A helical minibinder against a Leptospira BFN domain

A tryptophan on one of the target's helices was the landmark of this site, with a methionine beside it and charged side chains nearby. The target was the BFN domain-containing protein from Leptospira perolatii, and the binder was an 87-residue miniprotein. Nothing was measured in the lab: every structure and outcome was a computed prediction.

Target sequence: MKIRFLKTDTRMDEMTCYLEDGSLVSYPLPRQGILPHDLIYLLVETLLGWEDGFFGSLARKEDMIYQIGQKGGVVSEQNIHTLQIEALVESFKAELWMGGHESPYFAESLVMACNARGVPTPMIAKSELEKMRLKFAETGILWDRLSASEYIDFEYSPYVSIPD

Starting binder: MRRLSLSSDGTFEHIERGMEYVLEEYPEQREVFEEYLEMAEELMESENPDEEFVKLSDEFLKETGNWDLFFLFIFYYLALRDRRRRQ

Here is the predicted structure of the unmutated complex.
């Protein structure tokens, strides 16, 4: 599956997923002064190596009971990782608004977020969280340099890590 | 427009900037969000502020459905708590 993050000439950028059957699914990317929510989500899912997050489920064309960025989907074993990744993304977004380095509030806010979503807090090593923050910084430089009509493409496979 | 004002700490300025970005997308939620920020400031004086904040944040999320403001609200509370603990 190819995933395109397109800069537009408006306040709404665009993510397009090019499915293996030749169909397309597009999602709006509101400008919030930081990396788009769905781009952060893709980087987090990829670095965790979880195959049952939003992008993994979309690539396998599973029934989507969860929409990316959606509030309060029904909790099931099939969507626990999706809801945990959402909580991680939301905690990282708050950190990114604060300058993008490790916040003293991250761990406690993640617990509160997972509780509000009705899922257990995932156990993630501090070194893995730092890898994510470094990836946000690297990707942010590329994203901020894009002009209208320019894009970043990712190659996603539900069976292997995403290429650079 | 924002009542965060009293800290010279860059933390509150960054949190406020995030709030403004989200409120540009959801301008109709500004008044209710500012009321909740005031309530979080007031509950800081209570006997069990952490327990009260969990309830208040749940109410905010039920009322607005806004996860971005919910996380900024949590960060705001934790920043207030840290400031109080350092005094």
């Amino acid at each position: 599956m190819k995933i395109r993050f397109l800069k537009t000439d408006t306040r709404m950028d665009e993510m397009t997923c090019y499915l293996e059957d030749g169909s397309l699914v597009s999602y709006p990317l509101p400008r919030q002064g930081i990396l788009p929510h769905d781009l952060i989500y893709l980087l987090v899912e990829t670095l965790l190596g979880w195959e049952d997050g939003f992008f993994g489920s979309l690539a396998r064309k599973e029934d989507m009971i969860y929409q990316i960025g959606q509030k309060g989907g029904v909790v099931s074993e099939q969507n626990i990782h999706t809801l945990q990744i959402e909580a991680l993304v939301e905690s990282f977004k708050a950190e990114l608004w604060m300058g993008g380095h490790e916040s003293p509030y991250f761990a406690e806010s993640l617990v509160m977020a997972c509780n509000a979503r009705g899922v257990p807090t995932p156990m993630i090593a501090k070194s893995e969280l730092e890898k994510m923050r470094l990836k946000f910084a690297e990707t942010g430089i590329l994203w901020d340099r894009l002009s209208a009509s320019e894009y970043i493409d990712f190659e996603y496979s539900p069976y292997v890590s995403i290429p650079d | 427009m924002r009542r965060l004002s009293l800290s010279s700490d860059g933390t509150f300025e960054h949190i406020e900037r995030g709030m403004e970005y989200v409120l540009e997308e959801y301008p109709e939620q500004r008044e209710v969000f500012e009321e909740y920020l005031e309530m979080a400031e007031e509950l800081m004086e209570s006997e069990n502020p952490d327990e009260e904040f969990v309830k208040l944040s749940d109410e905010f999320l039920k009322e607005t459905g806004n996860w971005d403001l919910f996380f900024l609200f949590i960060f705001y509370y934790l920043a207030l708590r840290d400031r109080r603990r350092r005094q």

In the starting model, the binder's fourth helix laid Trp67, Phe71, Ile74, Phe75 and Leu78 along the target's helices. Its Asp68 and Arg81 formed salt bridges with target Lys93 and Glu108, respectively. The binder's first helix covered target Trp97 and Met98 and reached the loop around Gln32.

Trial 1 made Ile74→Leu and Arg81→Met in the fourth helix, and with these in place, predicted binding fell sharply. Leu74 lay against target Ser109 and Met112 just as isoleucine had, but Met81 gave up the salt bridge to target Glu108 and found no other partner. The lost charge pair was the obvious suspect, although the altered branching at 74 could also have mattered. Both mutations were dropped.

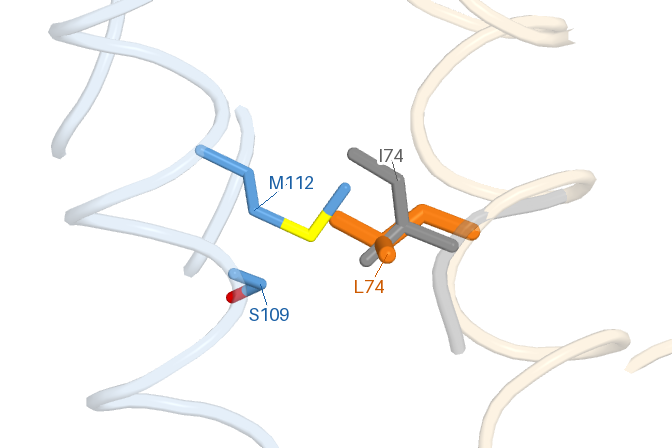
Ile74→Leu beside target Ser109 and Met112, with the old side chain in gray, the new one in orange and target residues in blue. Each close-up shows one of several predicted models, with close polar atoms joined by dashes; some don't hold up in repeat predictions, and the text doesn't count them.

Trial 2 put Arg17→Ile and Arg81→Lys in the binder, giving a poorer predicted binder than the running best. Position 17, in the first helix, had no stable contact before or after, and Lys81 kept the bridge to target Glu108. Elsewhere, binder Ile15 came away from target Met98 and binder Asp68 from Trp97, while binder Leu78 reached Ser109. Lysine may have been an imperfect substitute for arginine's broad guanidinium group, or Arg17 may have helped indirectly. The starting design remained the running best.

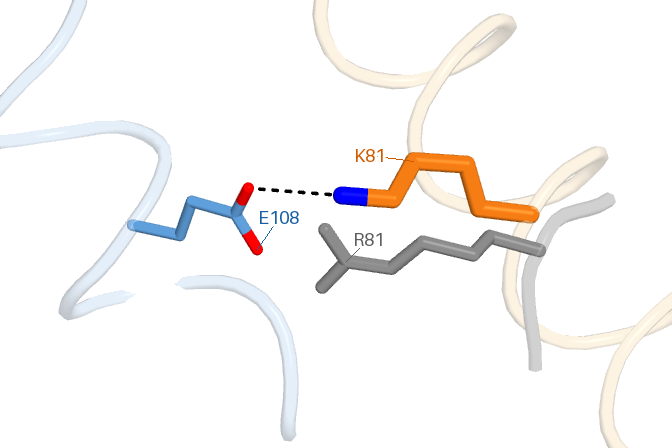
Arg81→Lys with target Glu108.

In trial 3, the modelled outcome of Tyr21→Val and Leu61→Gln for engagement of the target was no real change. In the first helix, Tyr21 had rested on target Gln32 and Gly33, whereas valine touched Gln32 and Trp97. In the third helix, Gln61 lost only a glancing contact with target Ala116. It looked like an even exchange, and neither mutation was kept.

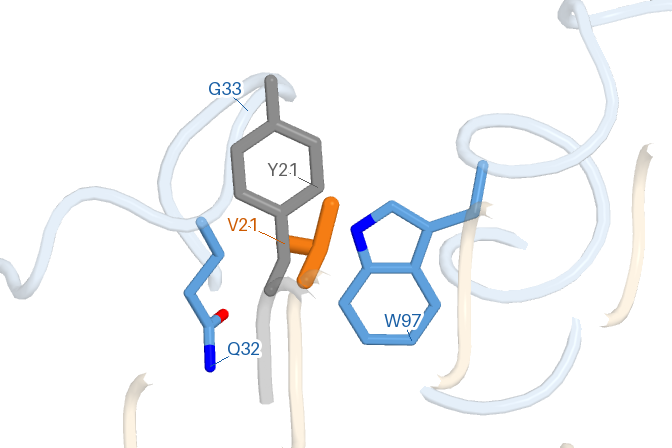
Tyr21→Val with target Gln32, Gly33 and Trp97.

Trial 4 made Gly10→Pro and Glu25→Leu in the first helix, and with these in place, predicted binding rose. Glu25 had touched target Pro30 and hydrogen-bonded to Gln32; leucine simply leaned on Gln32. Binder Tyr21 shifted from Gln32 to Trp97, and binder Leu72 gained target Ala94 and Met98, though binder Asp68 lost its hydrogen bond to Gln32. Better nonpolar packing was one plausible cause. Pro10 made no lasting contact but could have stiffened the start of the helix, so the credit could not be divided. Both were carried forward.

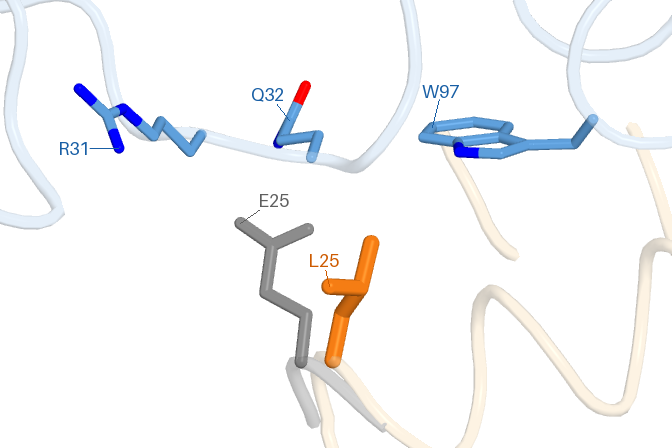
Glu25→Leu with target Arg31, Gln32 and Trp97, the old binder superimposed on the new pose.

Trial 5 put Asp68→Val and Arg81→Lys in the binder, which was then expected to bind far more poorly than the running best. Val68 still touched target Trp97 but could not pair with Lys93, while Lys81 again bridged to target Glu108. Binder Phe71 and Leu72 also slipped off target Ala87 and Ala94, respectively. The lost bridge to Lys93 probably contributed, but Lys81 had already appeared in a losing design and could have shared the blame. Neither was retained.

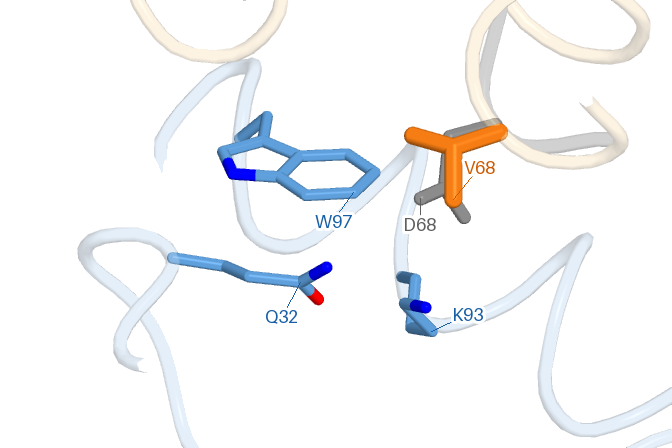
Asp68→Val with target Gln32, Lys93 and Trp97.

In trial 6, the computed outcome of Tyr21→Asn for engagement of the target was an improvement. Tyrosine had only lain against target Trp97, whereas asparagine kept that contact and added a hydrogen bond to the tryptophan's backbone. The short amide seemed to have the right reach for the main chain, offering a bond that tyrosine had not made and valine's side chain could not. Asn21 joined the running best.

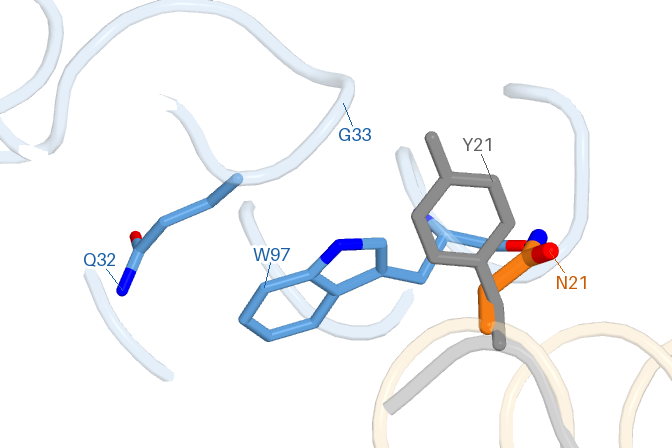
Tyr21→Asn with target Gln32, Gly33 and Trp97.

Trial 7 combined His14→Ser, Glu38→Ser and Val54→Ile, and with all three in place, predicted binding stayed level. His14, in the first helix, had sat against target Met98 and His101, while serine only grazed Met98. Position 38 in the second helix had no settled partner, and position 54 in the third brushed target Met112 with either side chain. The running best was unchanged.

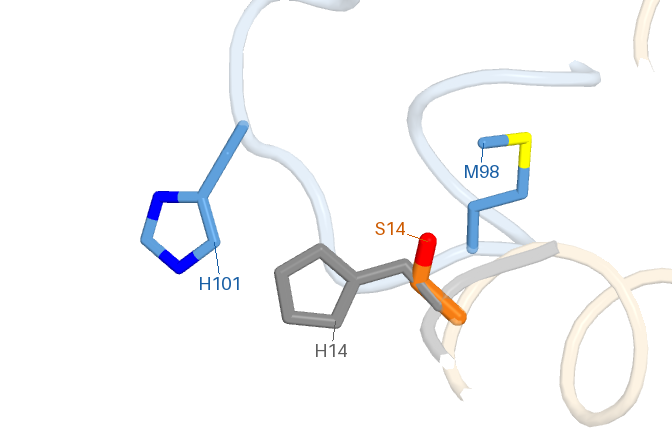
His14→Ser with target Met98 and His101.

Trial 8 put His14→Ser alone in the binder, leaving it on par with the running best in predicted binding. Serine again surrendered most of the histidine's contact, but binder Arg17 now hydrogen-bonded to the backbone of target Met98. Either that bond compensated or the imidazole had contributed little. The mutation was not adopted here.

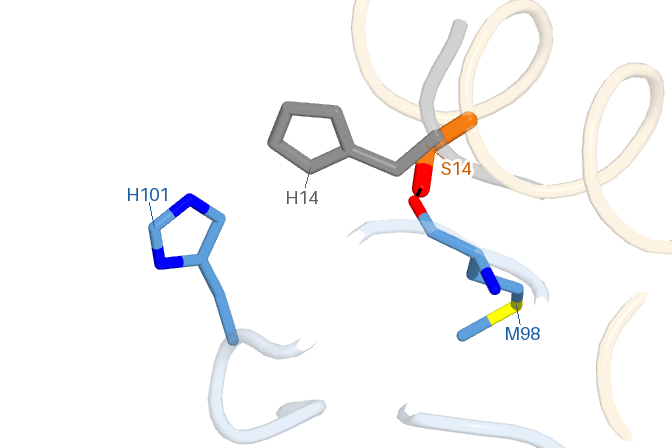
His14→Ser beside target Met98 and His101.

In trial 9, His14→Ser with Leu72→Met produced no appreciable change in modelled engagement. Ser14 and Arg17 behaved as in the previous trial, and Met72 in the fourth helix covered target Ala94 and Met98 as leucine had. This nonpolar patch apparently accepted either similarly sized side chain. The pair was set aside.

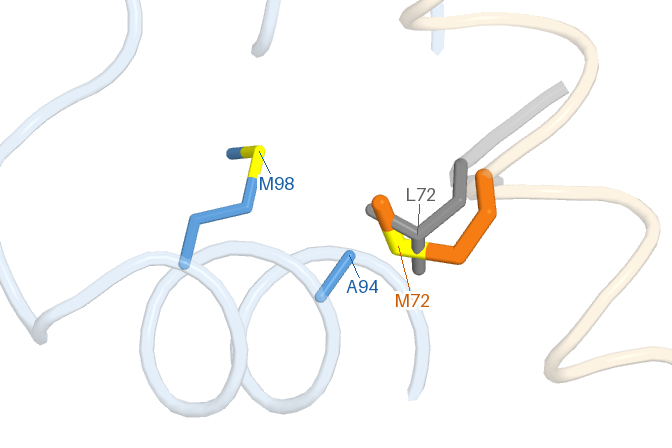
Leu72→Met with target Ala94 and Met98.

Trial 10 made Ser7→Thr, and with it in place, computed binding held steady. The residue lay in the loop before the binder's first helix and had no persistent target contact in either form, so the extra methyl group presumably had nothing to act on. Ser7 stayed.

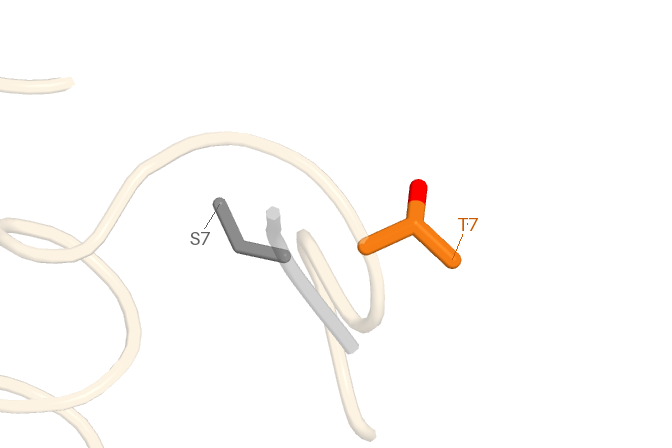
Ser7→Thr, with the old binder superimposed on the new pose and no target residue near enough to draw.

Trial 11 put Thr11→Ile and His14→Ser in the first helix, and the result was predicted to bind about as well as the running best. Ile11 kept threonine's contact with target Tyr105 and extended to Pro104. Ser14 touched target Met98, and binder Arg17 again found that residue's backbone. The added nonpolar contact seemed to bring no net benefit, and the design was not taken forward.

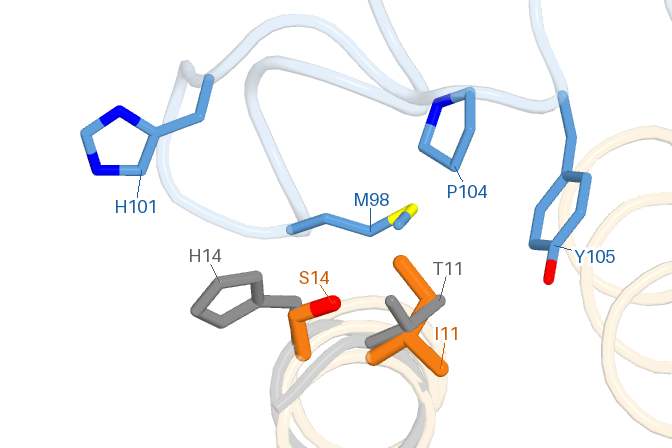
Thr11→Ile and His14→Ser with target Met98, His101, Pro104 and Tyr105.

In trial 12, the predicted outcome of Glu24→Gly, Leu72→Met and Asp82→Glu for engagement was essentially no change. Position 24 had no regular contact, and Met72 held target Ala94 but not Met98. Glu82, in the fourth helix, stayed against target Tyr105 without aspartate's hydrogen bond. Binder His14 also left Met98, and binder Phe75 left Tyr105. The contacts did not explain why these losses cost so little. None of the mutations was kept.

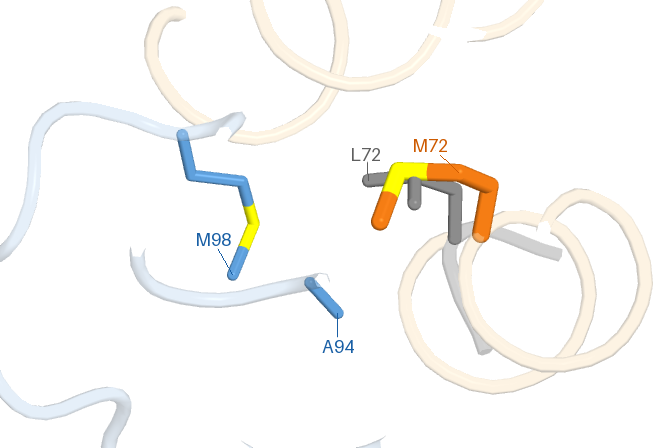
Leu72→Met beside target Ala94 and Met98.

Trial 13 made Glu24→Gly alone, and with it in place, expected binding remained level. Neither residue engaged the target from this first-helix position. Glycine usually destabilizes a helix, but no penalty showed here, and the running best kept its glutamate.

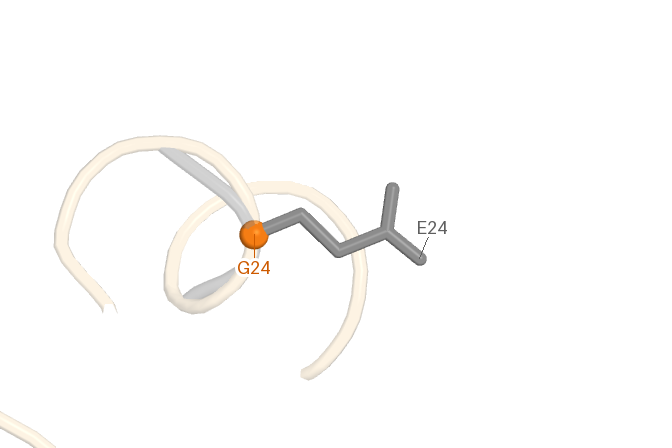
Glu24→Gly, with no target residue close enough to be shown.

Trial 14 put Thr11→Ile, His14→Ser and Phe71→Ile in the binder, giving a better predicted binder than the running best. Ile11 touched target Tyr105, and Ser14 skimmed Met98. In the fourth helix, Phe71 had spanned target Glu90, Ser91, Ser109 and Ala113; isoleucine kept Glu90 and Ser91 and traded the others for Ala94. Binder Asp68 regained its hydrogen bond to target Gln32, despite approaching the like charge of Glu90. Binder Leu78 gained Ser109, and binder Phe70 lost Ala113.

Because the other two mutations had been neutral together in trial 11, Phe71→Ile made the difference, at least in their company. A smaller side chain may have let the helix seat more comfortably. All three were carried forward.

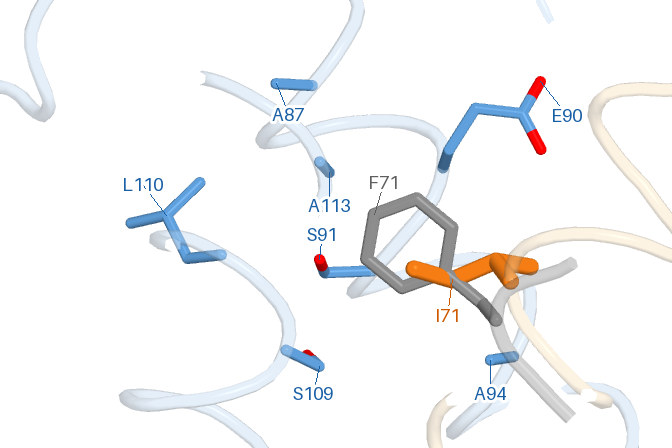
Phe71→Ile with target Ala87, Glu90, Ser91, Ala94, Ser109, Leu110 and Ala113.

In trial 15, Ile71→Ala with Tyr77→Phe left modelled engagement about where it was. Ala71 retained only target Glu90, while Phe77, further along the same helix, reached target Met112, which tyrosine had not held. Binder Asp68 no longer crowded Glu90. This fitted the idea that position 71 did not need bulk, although the new contact or the eased repulsion could have masked a loss. Neither mutation was adopted.

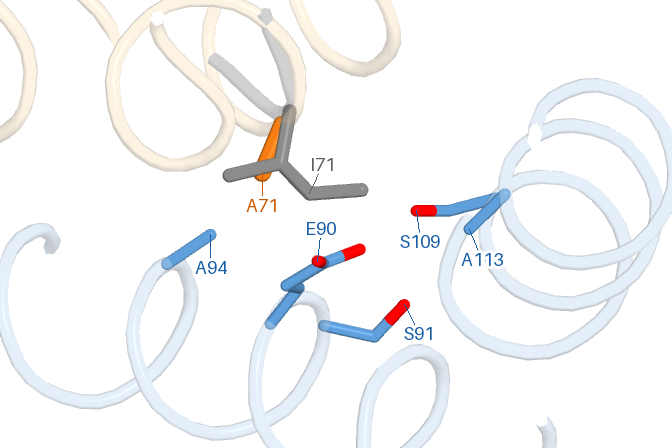
Ile71→Ala with target Glu90, Ser91, Ala94, Ser109 and Ala113.

Trial 16 combined Ile15→Val, Phe53→Trp and Phe75→His, and with these in place, predicted binding stayed level. The shorter Val15 only brushed target Met98, and Trp53 in the third helix kept the contact with target Met112. His75 held target Met98 and Tyr105 and hydrogen-bonded to Ser103, but lost Ala94 and Ser109. Binder Ile11, Ser14 and Tyr77 settled against target Pro104, Met98 and Met112, respectively. Gains and losses may have cancelled, and the running best stood.

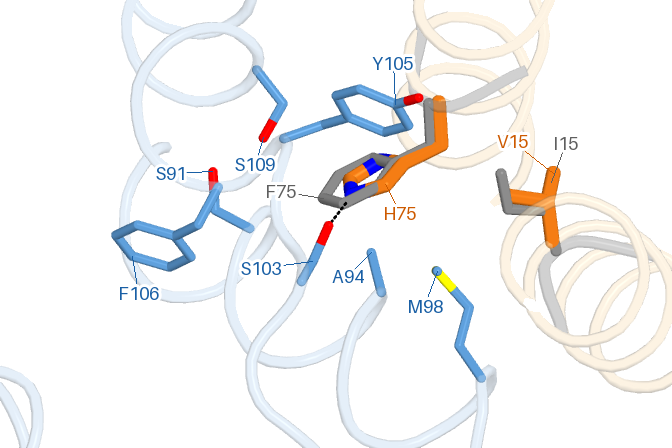
Phe75→His and Ile15→Val with target Ser91, Ala94, Met98, Ser103, Tyr105, Phe106 and Ser109.

The overall best was the design from trial 14, carrying Gly10→Pro, Thr11→Ile, His14→Ser, Tyr21→Asn, Glu25→Leu and Phe71→Ile. It was predicted to bind far better than the start, with a confidently modelled interface.

Final binder: MRRLSLSSDPIFESIERGMENVLELYPEQREVFEEYLEMAEELMESENPDEEFVKLSDEFLKETGNWDLFILFIFYYLALRDRRRRQ

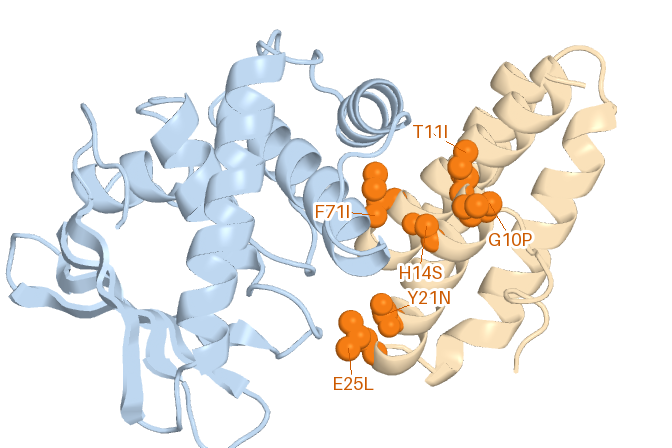
The whole final complex, with the target in pale blue, the binder in pale orange and the side chains that differ from the start as orange spheres.

The predictions favored a binder whose fourth helix presented a largely nonpolar face, through Trp67, Phe70, Ile71, Leu72, Ile74, Phe75 and Leu78, to the target surface around Ala94, Met98, Tyr105, Met112 and Ala116. Binder position 71 did better with isoleucine than phenylalanine, and 72 accepted leucine or methionine. Alanine at 71 and histidine at 75 were tolerated, though only tested alongside other mutations. On the first helix, the models preferred a short amide at 21 that could bond to the backbone of target Trp97, and leucine at 25 together with proline at 10. Binder positions 7, 14 and 24 were indifferent to the substitutions tried.

The predictions also favored keeping binder Asp68 opposite target Lys93 and binder Arg81 opposite target Glu108. Neither was mutated alone, but every design that altered one fared worse, even with lysine at 81, and those that lost a salt bridge fared far worse. The things to avoid were uncharged side chains at these two positions and large aromatic rings at 21 and 71.